# Designing a minibinder against a thioesterase domain

An exposed β-strand offers backbone hydrogen bonds that water already satisfies, so a binder must replace that water while fitting the side chains around it. The site on this thioesterase domain-containing protein combines such a strand with a tyrosine-rich loop and the start of a helix.

Target sequence: MIHTVHTVRVRYGETDPMKYVYYGNYAEYFEVARVELFRSIGIAYDEIENRGIWLLVSEYHTKYLKPARYDEVLEIHTFIKKLPDGVRIIFDYEIYNPKGEKITEASTTLFFLNAKTGRIMPCSDFLLDLMKPYF

Starting binder, 83 residues: GKSRFELIAEAYRQLSKLVQALAADLDASVEETVKVDGDTIEVRFTFDKPIPPLRAEVTVGNVTAELSGENKVIRLRIREKKQ

The predicted pose of the binder on its target:
């Protein structure tokens, strides 16, 4: 499987008046996490888009176990557990706080879109070849 | 006037804030599911504790947002009715 780890420091603008991260901001953390995962296997996210491959979210699952607070450094683990076998790709996420506690579990399902035609397409051989060494 | 995407995002943001505040008051964990299916977006928040009942509905143009909550589940359903 592909497994990457990155960290983010919670910024003031991401938090509510009680200094907790808004649930709506977690999606941005996961978007960054996907970008970092692709970078870790050798491709910048904008290069994927330049090749005419767009990834669009169709499904999002998140379990909020414990809050994250302003100025905490969060450790975000991102996984692709299965090689894409069609038009979809699934990312899994785990977030840990500075105490080492898991505070969030999540997954996103995205589908591949051909940017020129607007049609759903299977995962390109280019992306599959980048991912295959990890499976 | 706001676009369909901006209206949907605002409704989701306001619901997320409500759910998060309720989870803090109840000391509860929350599971969120979002599914996009054509012209319909469904958001579900499931708590590990019972919640107060609630209902709301709003329509702006062709877009309807329905909110319901009972037992442990809050649901937001947003759909666009074509003319």
């Amino acid at each position: 499987m592909i497994h990457t780890v990155h960290t983010v420091r919670v910024r003031y603008g991401e938090t509510d008046p009680m200094k907790y991260v808004y649930y709506g901001n977690y999606a941005e953390y996961f978007e960054v996490a996907r970008v970092e995962l692709f970078r870790s296997i050798g491709i910048a996210y904008d290069e994927i888009e330049n090749r005419g491959i767009w990834l669009l979210v169709s499904e999002y699952h998140t379990k909020y176990l414990k809050p994250a607070r302003y100025d905490e450094v969060l450790e975000i683990h991102t996984f692709i557990k299965k090689l894409p076998d069609g038009v979809r790709i699934i990312f899994d996420y785990e977030i840990y706080n500075p105490k080492g506690e898991k505070i969030t579990e999540a997954s996103t399902t995205l589908f591949f879109l051909n940017a020129k035609t607007g049609r759903i397409m299977p995962c390109s051989d280019f992306l599959l070849d980048l991912m295959k060494p990890y499976f | 006037g706001k676009s369909r995407f901006e209206l949907i995002a605002e409704a989701y943001r306001q619901l997320s804030k409500l759910v998060q505040a309720l989870a803090a008051d109840l000391d509860a964990s929350v599971e969120e599911t979002v599914k996009v299916d054509g012209d319909t977006i469904e958001v579900r928040f499931t708590f590990d504790k019972p919640i107060p009942p609630l209902r709301a509905e709003v329509t702006v143009g062709n877009v309807t947002a329905e909110l319901s909550g009972e037992n442990k589940v809050i649901r937001l359903r947003i759909r666009e009715k074509k003319q």

All structures here are computed predictions, and every outcome comes from assessing the modelled interface, not from measurement.

At the start, binder V30, E32, V34 and V36 in the first strand pair with the backbone of target Y64, T62, Y60 and S58. The binder's first helix lies against target Y22 and Y23. Each mutant is compared with the reference, the best design up to that point.

## The paired strand and its approach loop

Does the S29I mutant bind less or more avidly than the reference? More avidly, by prediction. In the loop before the binder's strand, S29 only grazes target Y64 and L65, whereas isoleucine rests against K63 and L65. It probably covers leucine and the hydrocarbon stem of lysine better than serine can. Nearby, binder V30 and F45 gain contacts with target Y64 and Y23 respectively, while binder V19 loses Y23. S29I is carried forward.

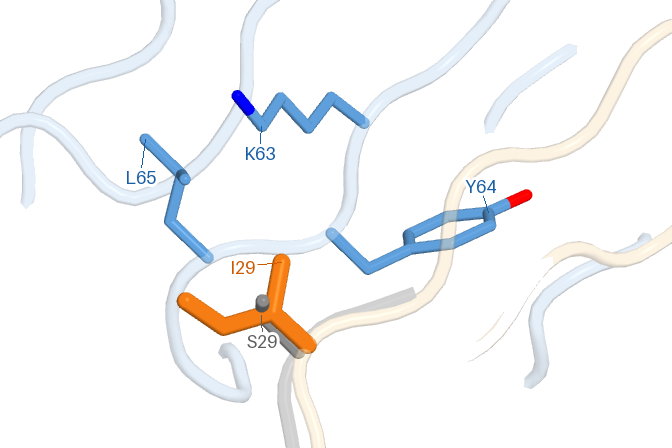
S29I beside target K63, Y64 and L65, with the old side chain gray, the new one orange and target residues blue. The close-ups each come from a single predicted structure, whose polar contacts are dashed; a bond that most other predictions lack is treated as absent in the text.

Weaker or stronger: the binder with V34Y? Weaker, in the model. Like valine, tyrosine pairs with and leans on target Y60, and it also reaches V57. However, binder T33 loses its hydrogen bond to target H61, suggesting that the bulky ring disturbs the strand's fit. V34 stays.

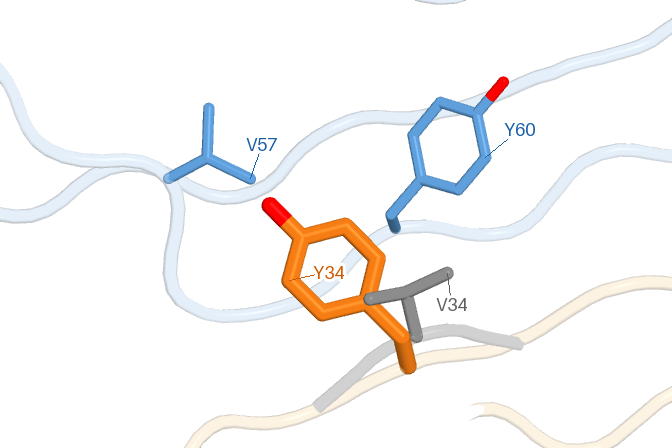
V34Y with target V57 and Y60.

What does I29A/E31K/V73G do to complex formation? It is predicted to be strongly disfavoured, with no reliable placement of the binder. Before mutation, binder I29 meets target K63 and L65, strand residue E31 meets K63, and V73 in the fifth strand has no lasting target contact. Lost nonpolar surface, charge repulsion or a loosened fold could each contribute. None of the three is kept.

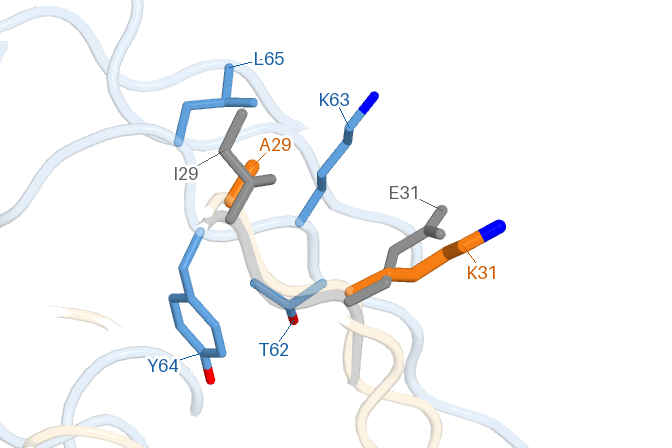
I29A and E31K near target T62, K63, Y64 and L65.

## The helix at the tyrosine loop

Would Q20L make a stronger or a weaker candidate? Much weaker, the prediction suggests, and the bound arrangement becomes uncertain. From the binder's first helix, Q20 hydrogen-bonds to the backbone of target V21 and Y23 while lying against Y22 and Y23. Leucine is similar in size but lacks the amide, so it would presumably leave those backbone groups without partners. Q20 stays.

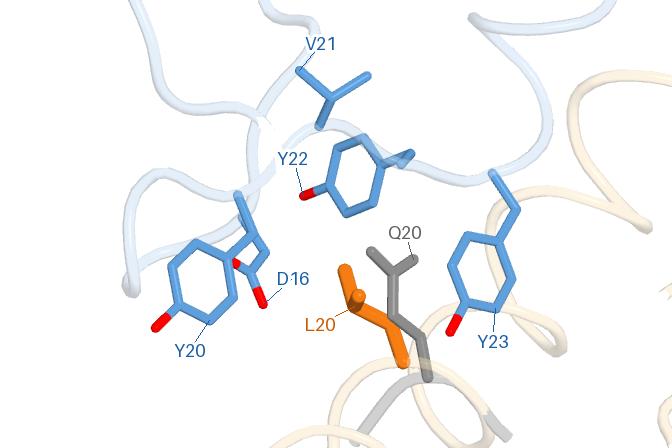
Q20L with target D16, Y20, V21, Y22 and Y23.

## The far half of the strand

Following V36I, how does the binder compare with the reference? It is predicted to bind better. Both residues pair with the backbone of target S58, but isoleucine also reaches V57. One extra carbon apparently adds nonpolar contact while preserving the β-branching that suits a strand. This mutant becomes the reference.

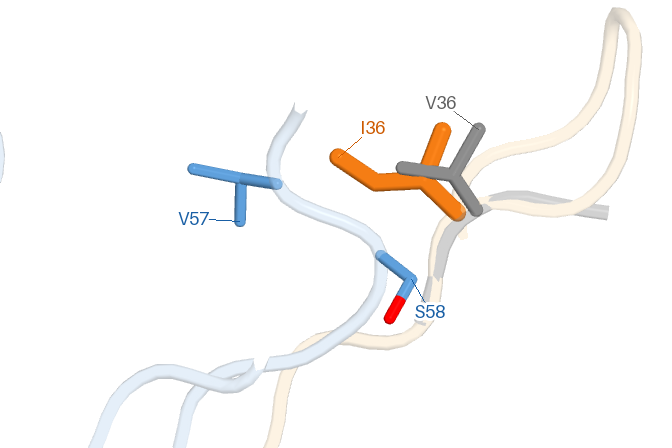
V36I with target V57 and S58.

Does T33D compromise recognition? No, predicted recognition is about the same. In this reference, binder T33 only brushes target E59, Y60 and H61, while aspartate sits against H61 and hydrogen-bonds to it. The bond may merely repay the cost of taking water from a carboxylate. T33 is retained.

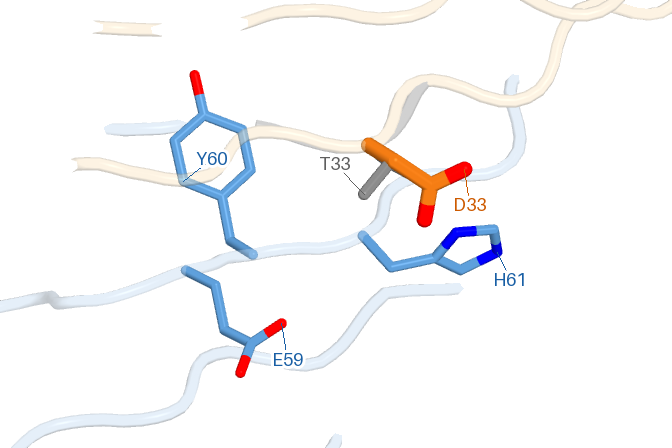
T33D with target E59, Y60 and H61.

## The helix face and its surroundings

Does A24R/F45Y/A65G bind less or more avidly than the reference? More avidly, according to the model. On the binder's helix, A24 hardly reaches target M18, whereas arginine lies along M18 and Y20 and forms a salt bridge with D16. In the second strand, Y45 touches target Y23 as phenylalanine did, and position 65 in the fourth strand stays clear of the target. Arginine offers the most visible explanation, but its share is not isolated. All three mutations are carried forward.

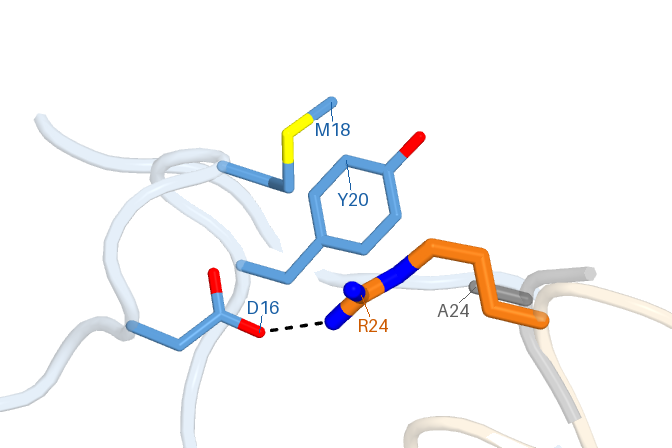
A24R with target D16, M18 and Y20.

Weaker or stronger: the binder with R13F? Neither, by prediction. On the binder's helix, R13 has no consistent target contact, and phenylalanine settles against target Y22 and G24. Glycine leaves room for a ring, yet the added contact brings no clear gain. The reference is unchanged.

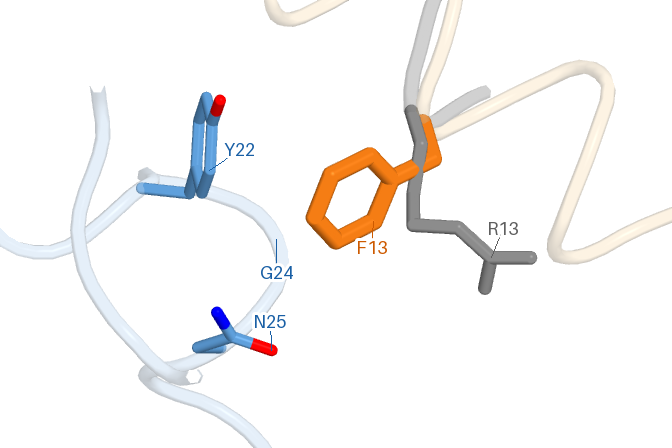
R13F with target Y22, G24 and N25.

How does A28T affect complex formation? It is predicted to be disfavoured. Neither residue at this binder loop position keeps contact with the target, so the contacts do not explain the loss. A branched side chain might alter the loop's shape. A28 stays.

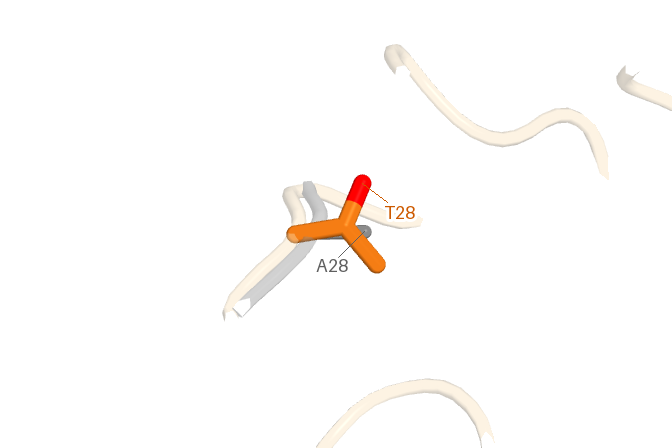
A28T, with no target residue close enough to be drawn.

Would A23R make a stronger or a weaker candidate? Far weaker, it seems from the model, which finds no dependable docking. Binder A23, on the helix, just skims target Y23. The space may be too confined for a long, charged side chain. Alanine is retained.

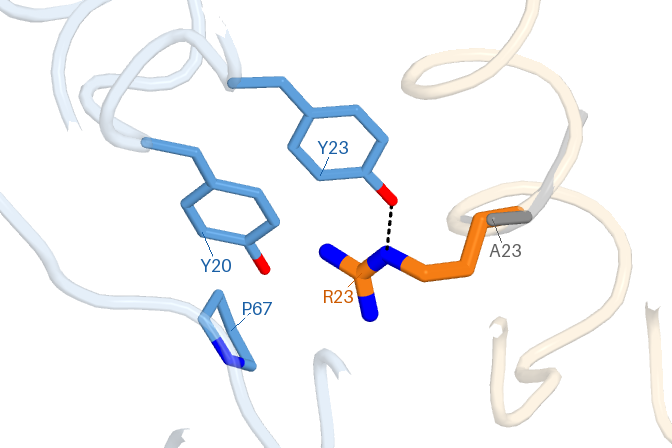
A23R with target Y20, Y23 and P67.

Following L7A/R13F/D37L, how does the binder compare with the reference? It is expected to bind better. F13 now covers target G24 and N25, where arginine had no stable contact. Binder positions 7, in the helix, and 37, in the first strand, do not engage the target before or after. Since R13F alone made little difference to this same reference, the gain seems to need one or both of the other mutations, for reasons the contacts do not reveal. All three are carried forward.

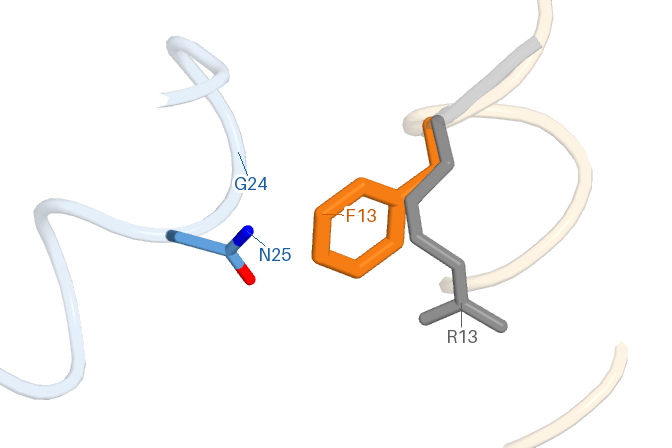
R13F with target G24 and N25.

Does A23P compromise recognition? Yes, in the prediction. Proline touches target Y23 as lightly as alanine does. Binder R24 loses target M18, although binder V30 gains contacts with target Y23 and Y64. Proline lacks the backbone NH that a helix needs, so local distortion is plausible. With the arginine result, this suggests a position that needs to be both small and helix-friendly. A23 stays.

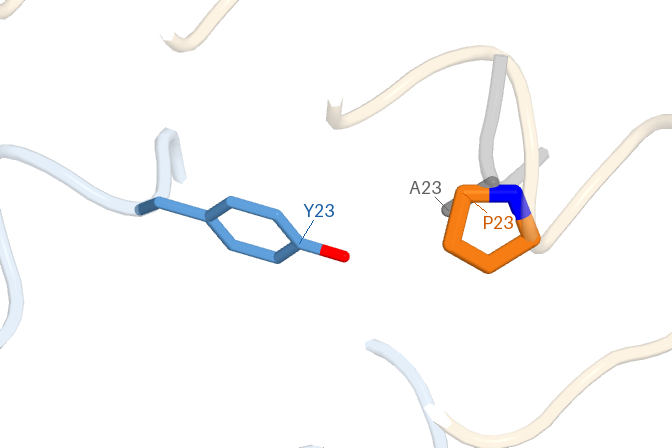
A23P with target Y23.

## Around target K63 and the nearby helix face

Does E31R bind less or more avidly than the reference? Much less avidly, by prediction. Binder E31 lies against target K63, whereas arginine makes only glancing contact with T62 and K63. Replacing a negative charge with a positive one beside lysine probably turns attraction into repulsion. E31 stays.

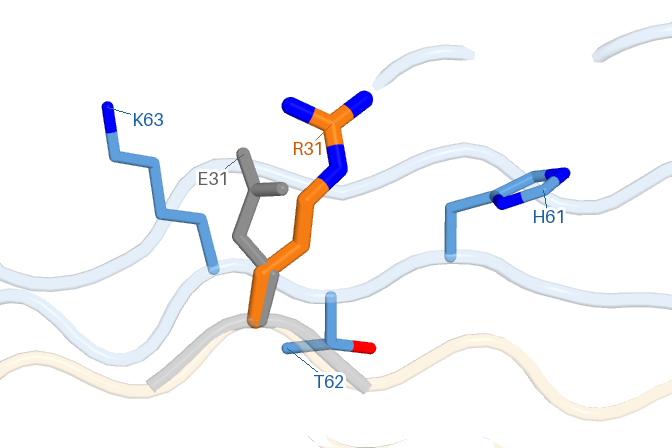
E31R with target H61, T62 and K63.

Weaker or stronger: the binder with I29F? Weaker, as computed. Binder I29 rests on target K63 in this reference, but phenylalanine gives up that contact and only skirts Y64 and L65. Both are hydrophobic, so the branched shape probably fits better than a flat ring. I29 stays.

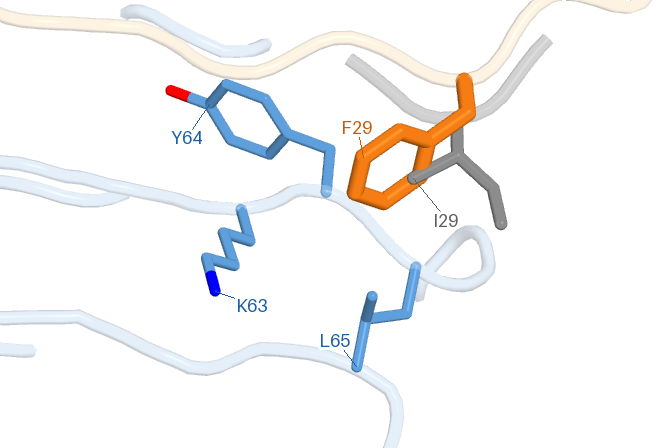
I29F with target K63, Y64 and L65.

What does F13L/A23S/E31K do to complex formation? It is predicted to be heavily disfavoured, leaving the binder's position unresolved. The mutations remove the ring over target G24 and N25, put a hydroxyl near target Y23, and reverse the charge beside target K63. Their separate effects cannot be read from this mutant, and none is kept.

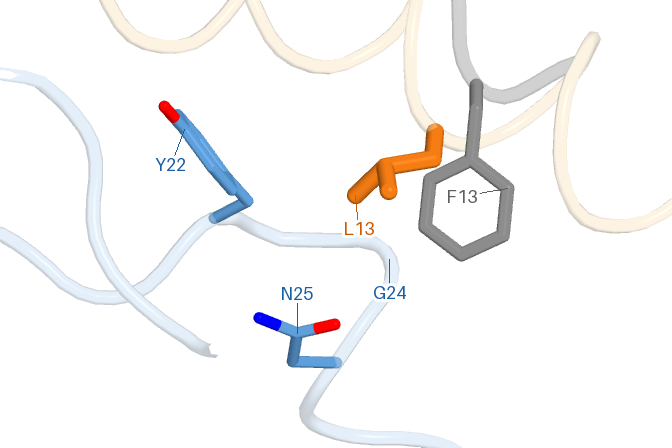
F13L with target Y22, G24 and N25.

Would E31K alone make a stronger or a weaker candidate? Weaker, the model suggests. Lysine still touches target K63, as glutamate did, which points to charge as the likely problem, in agreement with E31R. The loss is smaller than in either triple mutant containing E31K, so their other mutations probably contributed. E31 stays.

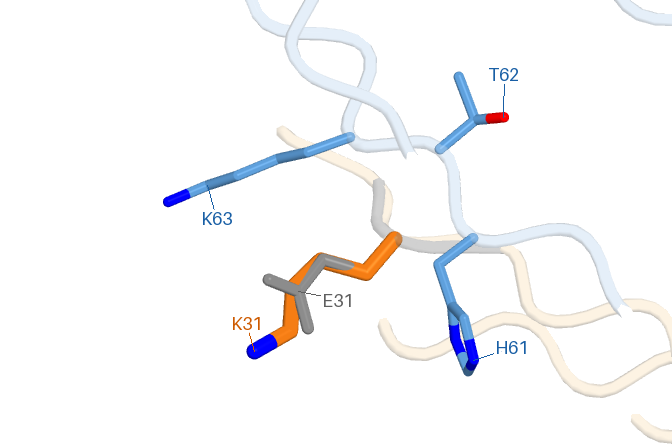
E31K with target H61, T62 and K63.

## What this target wants

The best design carries L7A/R13F/A24R/S29I/V36I/D37L/F45Y/A65G. It has a confidently modelled interface and is predicted to bind far better than the starting binder.

Final sequence: GKSRFEAIAEAYFQLSKLVQALARDLDAIVEETVKILGDTIEVRYTFDKPIPPLRAEVTVGNVTGELSGENKVIRLRIREKKQ

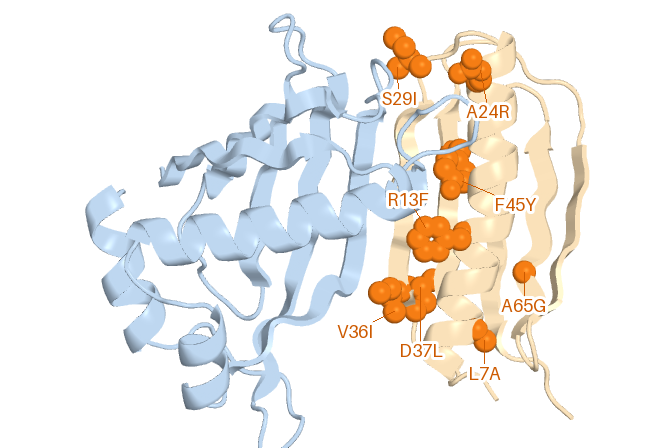
The final complex, with the target pale blue, the binder pale orange and side chains that differ from the start as orange spheres.

The predictions favor a strand paired with the target through binder positions 30, 32, 34 and 36, with E32 also hydrogen-bonding to target Y64. Branched hydrophobic side chains suit this stretch: I29 against target K63, V34 against Y60 and I36 against V57. Beside target K63, they favor glutamate at binder position 31.

On the helix, they favor the Q20 amide for the target's exposed backbone and a small alanine at position 23. Binder Y12 and F13 cover target G24, K17 meets Y22, R24 meets M18, and Y45 reaches Y23 from the second strand. None of these is shown to help on its own, and the salt bridge from R24 to target D16 does not persist in the final model.

The predictions argue against aromatic rings at binder positions 29 and 34, positive charge at 31, leucine at 20, arginine or proline at 23, and threonine at 28.